# Nanobody edits against a molybdenum cofactor guanylyltransferase

The target was molybdenum cofactor guanylyltransferase from *Shewanella amazonensis*.

Target sequence: MSLRIDAVILAGGQARRMGGQDKGLVELLGKPMIEHAITRIQPQVKEILINANRNQNLYAQFADCVFGDEDSGFLGPLAGMVTAMGKTQADLLLVVPCDCPCLPTDLVARMAAALEAEAADLAVASDGEYEQPVVMLLKPSLRDSMKAFLAAGERKIDFWYAKHKVAVVSFADQPNAFVNVNTPEQVEQLSKALTQ

Starting nanobody, numbered sequentially: EVQLVESGGGLVQPGGSLRLSCAASGFTFSLTRMSWVRQAPGKGLEWIGRILVLGRTKYNPSLKSLVTISRDNSKNTLYLQMNSLRAEDTATYYCATGNADEDLGALDYWGQGTTVTVSS

Computed backbone of the complex, before any changes:
């Protein structure tokens, strides 16, 4: 049986090192960062959701479901994930950040296979050296666990997922797939690398 | 100023196919979701479908088998491919922009329309 997989792109962060701009709208090669992320993920999933607390009208050009965090006082990327898990009707939810323009085109396939093979509660990507906590494939049924974690005053994503059975999926064959773009210098360097 | 200009309408025989175009200017087409809407003579407006910036489409279920929406962001052009046309597909066809799907009142800018007549 084929599982339905949706993705949420987390666009809630501030680009403090880029003058406080919306990270999802910072341009790389003349296109907003969110467009690069969606280009990589869209063929791999049924629907794209975008978690954004500002510029929602612009994000709505890319996806039907654009939403802010719940009015629960929660902060950080887990708040966006909790909201997304309540909105998706998929069997599995991929979570990715908006500032990773080079995400693997086989991301979902490899993470879903590992999740099934290990009978895990969630999968987390690794670049071969470090886990990538904001790149994960999880069951929406974990929503109550995540809400309880936030209500207890905790916020660290890796502390949350350590409470569950985790399949860590190595992408060491694609070591630059998870690079974040956080500074004007990184935008310039990546632009040059992509046009070589 | 936003401009949307439809073309490609005309007379076509039942069972035929037709491709409509919508040339866009005055806004950033490559960052704007687009819709097609039609109005048969004496009828209300009927939403056909929409296409997101990166090509994902959604269609009116009653028309899904008859139409295909595509876009070429490098040419600022929206397309509607229609196949197996029938007399009831006779209508004026409009392209439009806005942040709504089926809610036609949320579409902000509309073209002048191009008329398709399906007749033997």
């Amino acid at each position: 049986m084929s599982l339905r997989i949706d993705a949420v792109i987390l666009a809630g962060g501030q680009a403090r090192r880029m003058g406080g701009q919306d990270k999802g709208l910072v341009e790389l090669l003349g296109k907003p960062m969110i467009e690069h992320a969606i280009t990589r993920i869209q063929p791999q999933v049924k629907e794209i959701l975008i978690n954004a607390n500002r510029n929602q009208n612009l994000y709505a050009q890319f996806a039907d479901c654009v939403f802010g965090d719940e009015d629960s006082g929660f902060l950080g990327p887990l708040a966006g994930m909790v909201t997304a898990m309540g909105k998706t009707q998929a069997d599995l939810l991929l979570v990715v950040p908006c500032d990773c323009p080079c995400l693997p085109t086989d991301l979902v396939a490899r993470m879903a296979a590992a999740l099934e093979a290990e009978a895990a509660d969630l999968a987390v990507a690794s670049d071969g050296e470090y886990e990538q906590p904001v790149v994960m494939l999880l069951k929406p049924s974990l929503r109550d666990s995540m809400k309880a974690f936030l209500a207890a005053g905790e916020r660290k994503i890796d502390f949350w997922y350590a409470k569950h059975k985790v399949a860590v999926v190595s992408f060491a064959d694609q070591p630059n797939a998870f690079v974040n773009v956080n500074t004007p210098e990184q935008v310039e360097q990546l632009s040059k690398a992509l046009t070589q | 100023e936003v401009q949307l200009v439809e073309s490609g309408g005309g007379l076509v025989q039942p069972g035929g196919s037709l491709r409509l175009s919508c040339a866009a200017s005055g806004f950033t087409f490559s960052l704007t979701r687009m819709s097609w809407v039609r109005q048969a003579p004496g009828k209300g407006l009927e939403w056909i479908g929409r296409i997101l910036v990166l090509g994902r489409t959604k269609y009116n279920p009653s028309l899904k088998s008859l139409v295909t929406i595509s876009r070429d962001n490098s040419k600022n052009t929206l397309y509607l491919q229609m196949n197996s046309l029938r007399a009831e597909d006779t209508a004026t066809y409009y392209c439009a922009t806005g942040n709504a799907d089926e809610d036609l009142g949320a579409l902000d800018y509309w073209g002048q329309g191009t008329t398709v007549t399906v007749s033997s």

All structures and binding outcomes were computed rather than measured.

## The CDR1 and CDR2 contacts

The first design made the edit Arg50→Ser in the binder's CDR2, where arginine formed a salt bridge with target Asp64. It was predicted to weaken binding. No reliable pose emerged, but serine was probably too short to reach the carboxylate. The starting nanobody remained the parent, the best design so far and the basis for further edits.

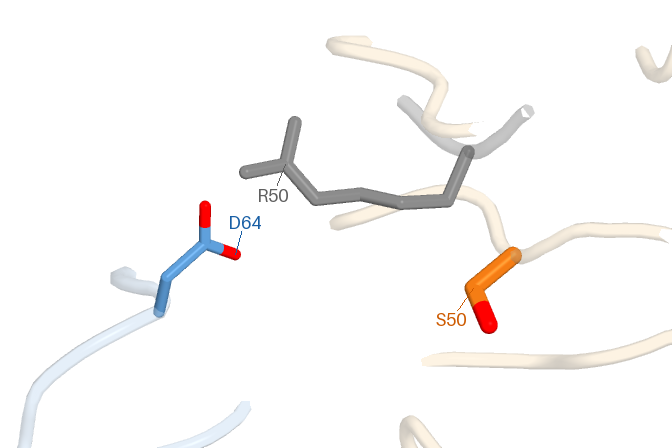
Arg50→Ser beside target Asp64, with the old side chain gray, the new one orange and target residues blue. Only one of the repeated predictions is pictured each time, with dashes for its possible hydrogen bonds; the discussion ignores those that don't recur across predictions.

Leu31→Tyr + Arg50→Tyr + Arg56→Val altered the same salt bridge, a leucine lying against target Pro32 and Phe62, and an arginine hydrogen-bonded to target Gln42, Val45 and Lys46. The combination was predicted to be neutral and was not kept. The tyrosines at 31 and 50 hydrogen-bonded to target Glu27 and Asp64, respectively, while Val56 only grazed Gln42 and binder Arg33 lost its salt bridge to Asp64. Gains and losses may have cancelled.

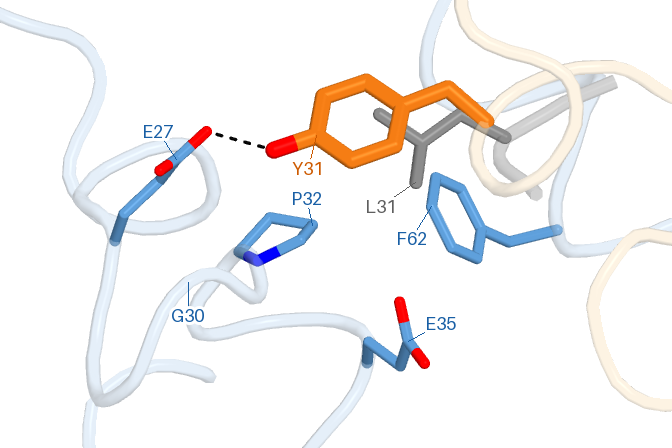
Leu31→Tyr near target Glu27, Pro32 and Phe62.

Leu54→Asn replaced a CDR2 residue that rested on target Glu35 and Ile38 and hydrogen-bonded through its backbone to Gln42. The result was a predicted loss. The binder could not be placed with confidence; a polar amide may have been a poor neighbor for the isoleucine.

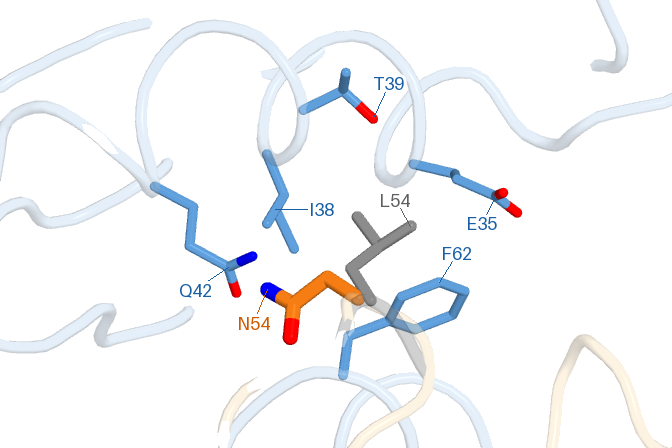
Leu54→Asn, overlaid on the parent's pose near target Glu35, Ile38 and Gln42.

In CDR1, Arg33→Ser removed an arginine that engaged the target's Ala60 backbone, Gln61 and Asp64. This edit was expected to reduce affinity. The pose was uncertain, but serine presumably lacked the reach and charge to span those residues.

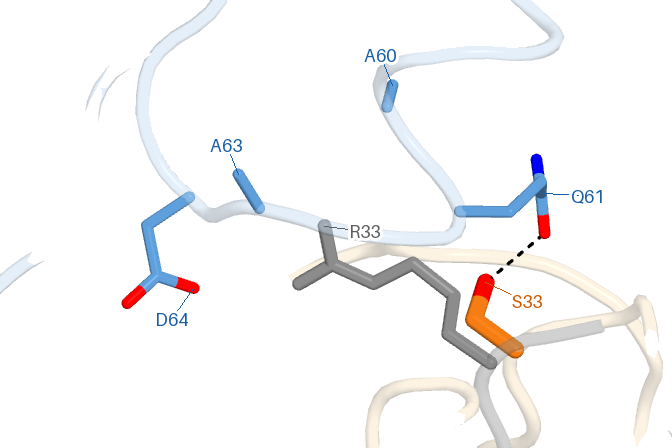
Arg33→Ser beside target Ala60, Gln61 and Asp64.

Arg50→His again changed the CDR2 partner of target Asp64. It was predicted to strengthen binding greatly, and this design became the parent. His50 hydrogen-bonded to Asp64, binder Asn99 gained a hydrogen bond to the target's Asn57 backbone, and binder Asp101 no longer sat near the like-charged Asp64. The compact ring may have allowed a better fit with less repulsion, outweighing the lost salt bridge.

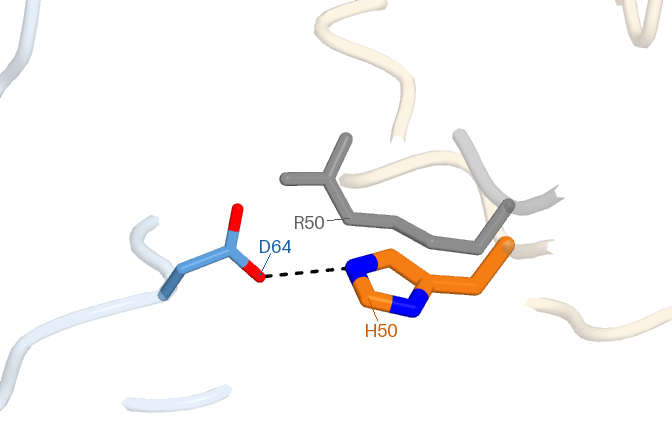
Arg50→His beside target Asp64.

## Around target Gln61

Thr32→Leu + His50→Arg + Asn99→Thr reversed that edit and replaced a threonine that brushed target Gln61 and an asparagine bonded to target Asn57 and Gln61. Together they were predicted to be strongly deleterious. With no dependable pose and simultaneous edits, the cause could not be assigned.

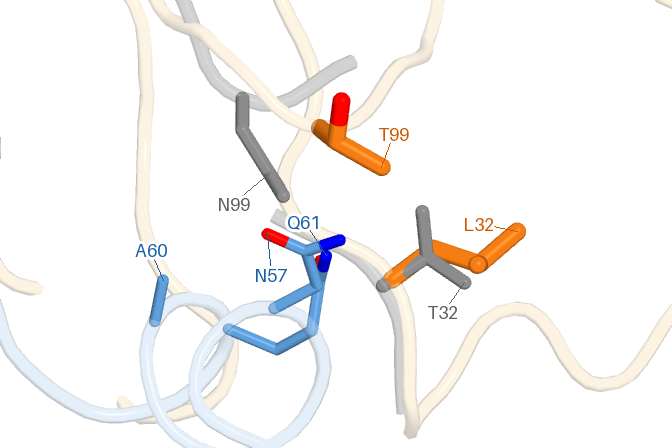
Asn99→Thr + Thr32→Leu near target Asn57, Ala60 and Gln61.

Val53→Tyr enlarged a CDR2 residue that nestled against target Gln61 and Phe62 and shared a backbone hydrogen bond with Gln61. A large predicted loss followed, with no trustworthy pose. Where the backbones ran so close, there was probably little room for an aromatic ring.

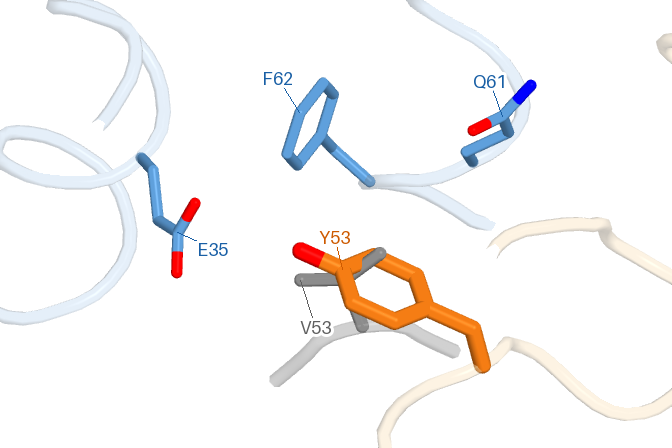
Val53→Tyr near target Glu35, Gln61 and Phe62.

Arg33→Tyr exchanged the arginine that, in this parent, hydrogen-bonded to target Ala60 and Gln61. It was expected to reduce affinity sharply. The new contacts were unresolved, but the serine and tyrosine results together suggested a need for arginine's long, flexible, hydrogen-donating side chain.

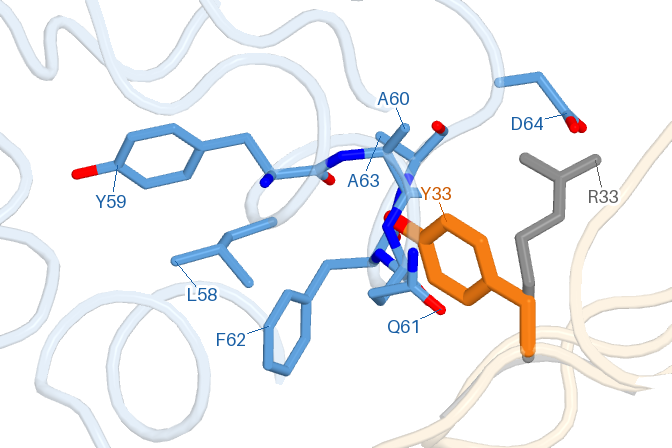
Arg33→Tyr, overlaid on the parent's pose near target Ala60, Gln61 and Asp64.

## The target's Glu35 helix and Asp64 loop

Leu54→Trp put a larger side chain where leucine met target Glu35 and Ile38. It was predicted to be very harmful. No convincing pose was found, and the indole may have been too bulky to fit against the helix.

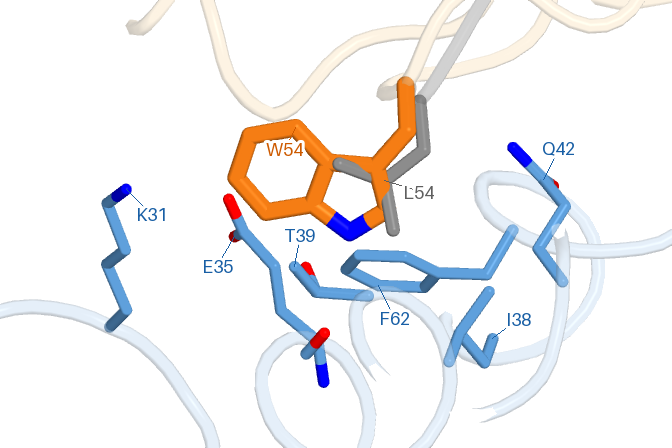
Leu54→Trp, overlaid on the parent's pose near target Glu35, Ile38 and Gln42.

Leu31→Tyr, now alone, changed the CDR1 contact with target Pro32. It was predicted to be harmless but was not carried forward. Tyrosine kept that contact, reached target Phe62 and hydrogen-bonded to Glu35. Binder Asp101, however, again approached target Asp64, and their repulsion may have offset the added contacts.

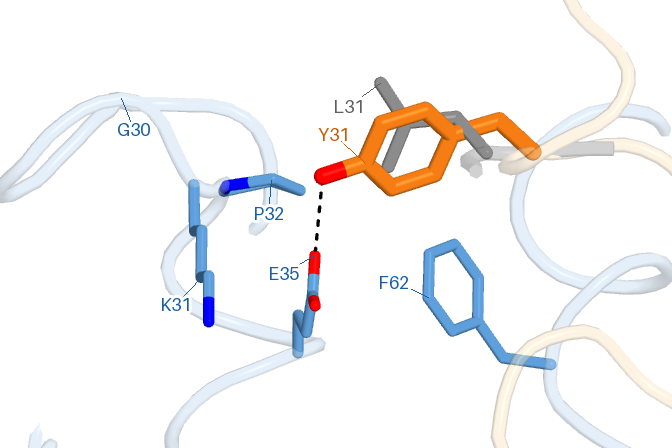
Leu31→Tyr near target Pro32, Glu35 and Phe62.

Lys58→Arg altered a CDR2 residue in marginal contact with target Asp64. Predicted binding stayed about the same, and lysine was retained. Arginine's contact was just as faint, consistent with an exchange that preserved the charge.

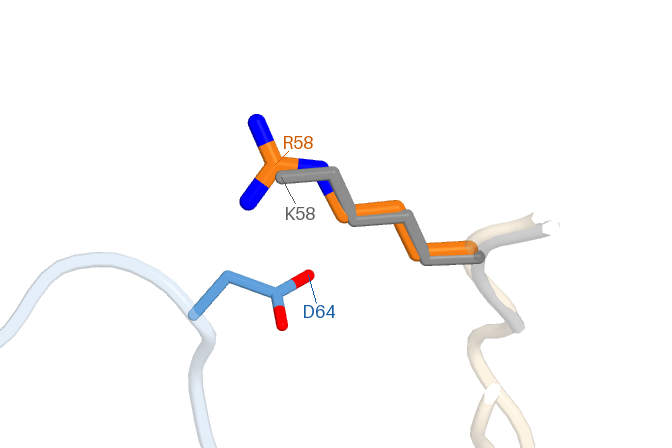
Lys58→Arg beside target Asp64.

Leu54→Ala shortened the side chain facing target Glu35 and Ile38. The edit was expected to enhance affinity and joined His50 in the parent. Alanine gave up the packing in this model but kept the backbone hydrogen bond to target Gln42. Given the asparagine and tryptophan results, a small nonpolar residue probably let the loop sit more comfortably against the helix.

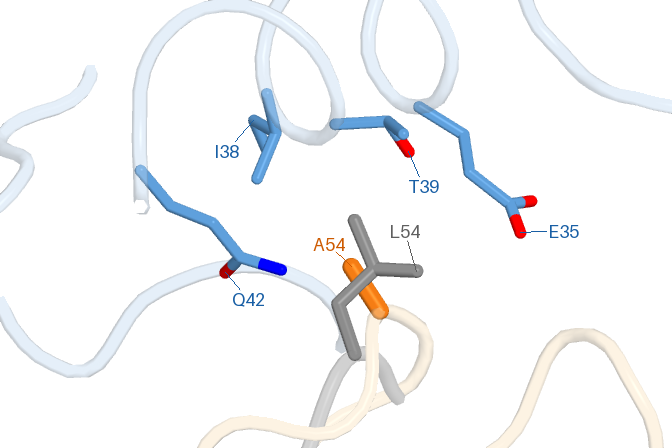
Leu54→Ala near target Glu35, Ile38 and Gln42.

## CDR3 and target Ala60

The next design combined Thr28→Asp + His50→Arg + Asn99→Val. Thr28 had no persistent target contact, His50 bonded to target Asp64, and Asn99 touched target Ala60 while hydrogen-bonding to Asn57 and Gln61. The set was predicted to weaken binding markedly. The pose shifted, with Asp28 still free, Arg50 salt-bridged to Asp64 and Val99 against Ala60. Losing histidine was a plausible cause, although this design did not isolate it.

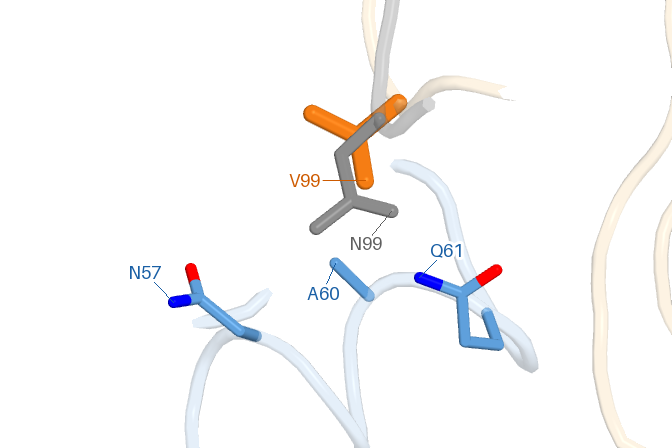
Asn99→Val near target Asn57, Ala60 and Gln61.

Asn99→Val + Gly105→Arg + Leu107→Phe changed the same asparagine and two CDR3 residues with no stable target contact. This design was a predicted gain and became the parent. Val99 only skimmed target Ala60, and Arg105 and Phe107 made no lasting contact, but binder Lys58 gained salt bridges to target Glu47 and Asp64. The benefit may therefore have been indirect, and no single edit could be credited.

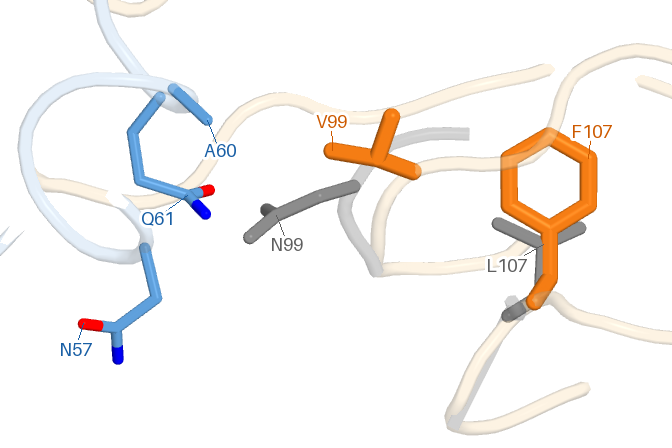
Asn99→Val + Leu107→Phe, with target Asn57, Ala60 and Gln61.

Val99→Ala trimmed the residue that lightly touched target Ala60. It was predicted to be deleterious. That contact and the salt bridges of binder Lys58 disappeared, and binder Asp101 again lay near target Asp64. Valine's bulk may have helped hold an arrangement that paired these charges favorably.

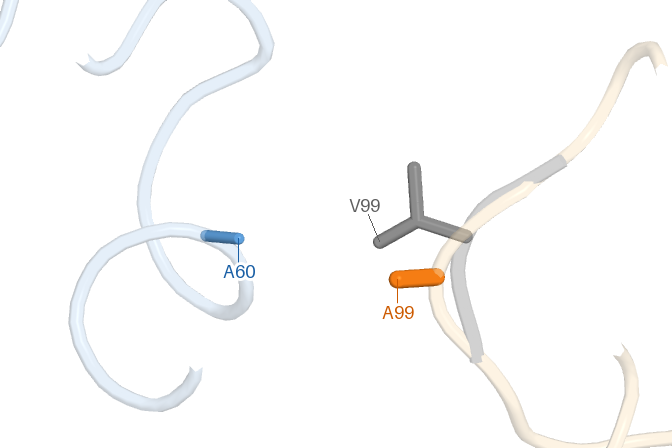
Val99→Ala beside target Ala60.

## The CDR1 edge and position 50

Leu31→Asp placed a charge where leucine lay against target Pro32. The predicted loss was large. Asp31 made only glancing contact with target Gln61, and binder Arg56 lost its hydrogen bond to the target's Val45 backbone. Unlike leucine or tyrosine, aspartate offered little surface to cover the proline, and target Glu35 may have repelled it.

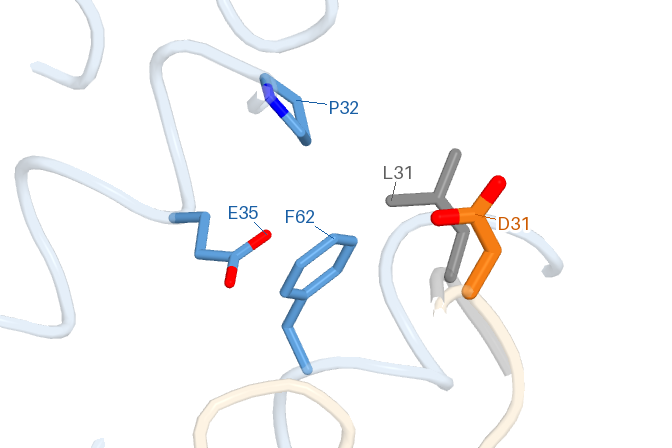
Leu31→Asp near target Pro32, Glu35 and Phe62.

Thr32→Tyr + His50→Arg + Glu102→Gly replaced a threonine that scarcely reached target Gln61, the histidine bonded to target Asp64 and a CDR3 glutamate with no regular contact. The combination was predicted to be very harmful. Tyr32 lay against Gln61, Arg50 formed its salt bridge and Gly102 remained unengaged, so the contacts did not explain the loss. Every design that restored Arg50 fared much worse, though always alongside other edits.

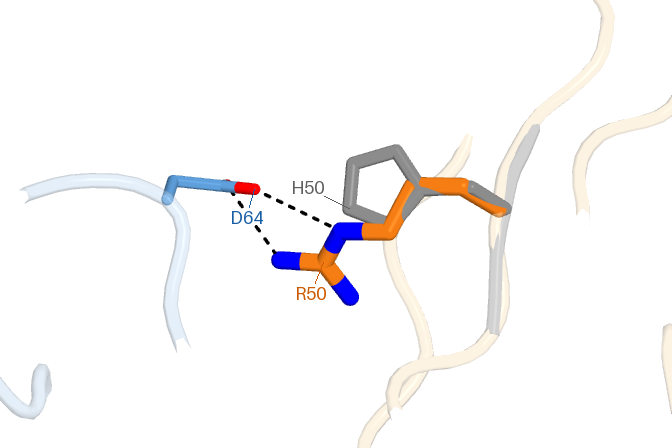
His50→Arg beside target Asp64.

## The complete interface

The best design carried Arg50→His + Leu54→Ala + Asn99→Val + Gly105→Arg + Leu107→Phe. Its interface was modelled with confidence, and it represented a large predicted gain over the start.

Final sequence: EVQLVESGGGLVQPGGSLRLSCAASGFTFSLTRMSWVRQAPGKGLEWIGHILVAGRTKYNPSLKSLVTISRDNSKNTLYLQMNSLRAEDTATYYCATGVADEDLRAFDYWGQGTTVTVSS

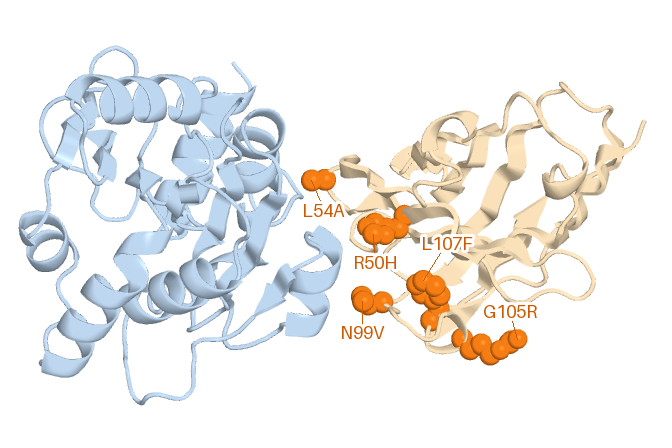
The final complex, with the target pale blue, the binder pale orange and side chains that differ from the start as orange spheres.

The predictions favored an interface carried by CDR2 and Arg33. On its polar side, Arg33 spanned target Ala60, Gln61 and Asp64, His50 hydrogen-bonded to Asp64, Arg56 bonded to the target backbone at Gln42, Val45 and Lys46, and Lys58 paired with target Glu47 and Asp64. On its nonpolar side, Leu52 and a compact Val53 covered target Phe62, a small Ala54 rested on target Ile38 in the final model, and leucine or tyrosine at 31 suited target Pro32. In CDR3, valine was preferred to alanine at 99, apparently as indirect support.

The predictions argued against serine or tyrosine at binder position 33, serine or arginine at 50, aromatic bulk at 53 or 54, asparagine at 54 and aspartate at 31. Side chains of fitting size and chemistry appeared to matter more than additional contacts.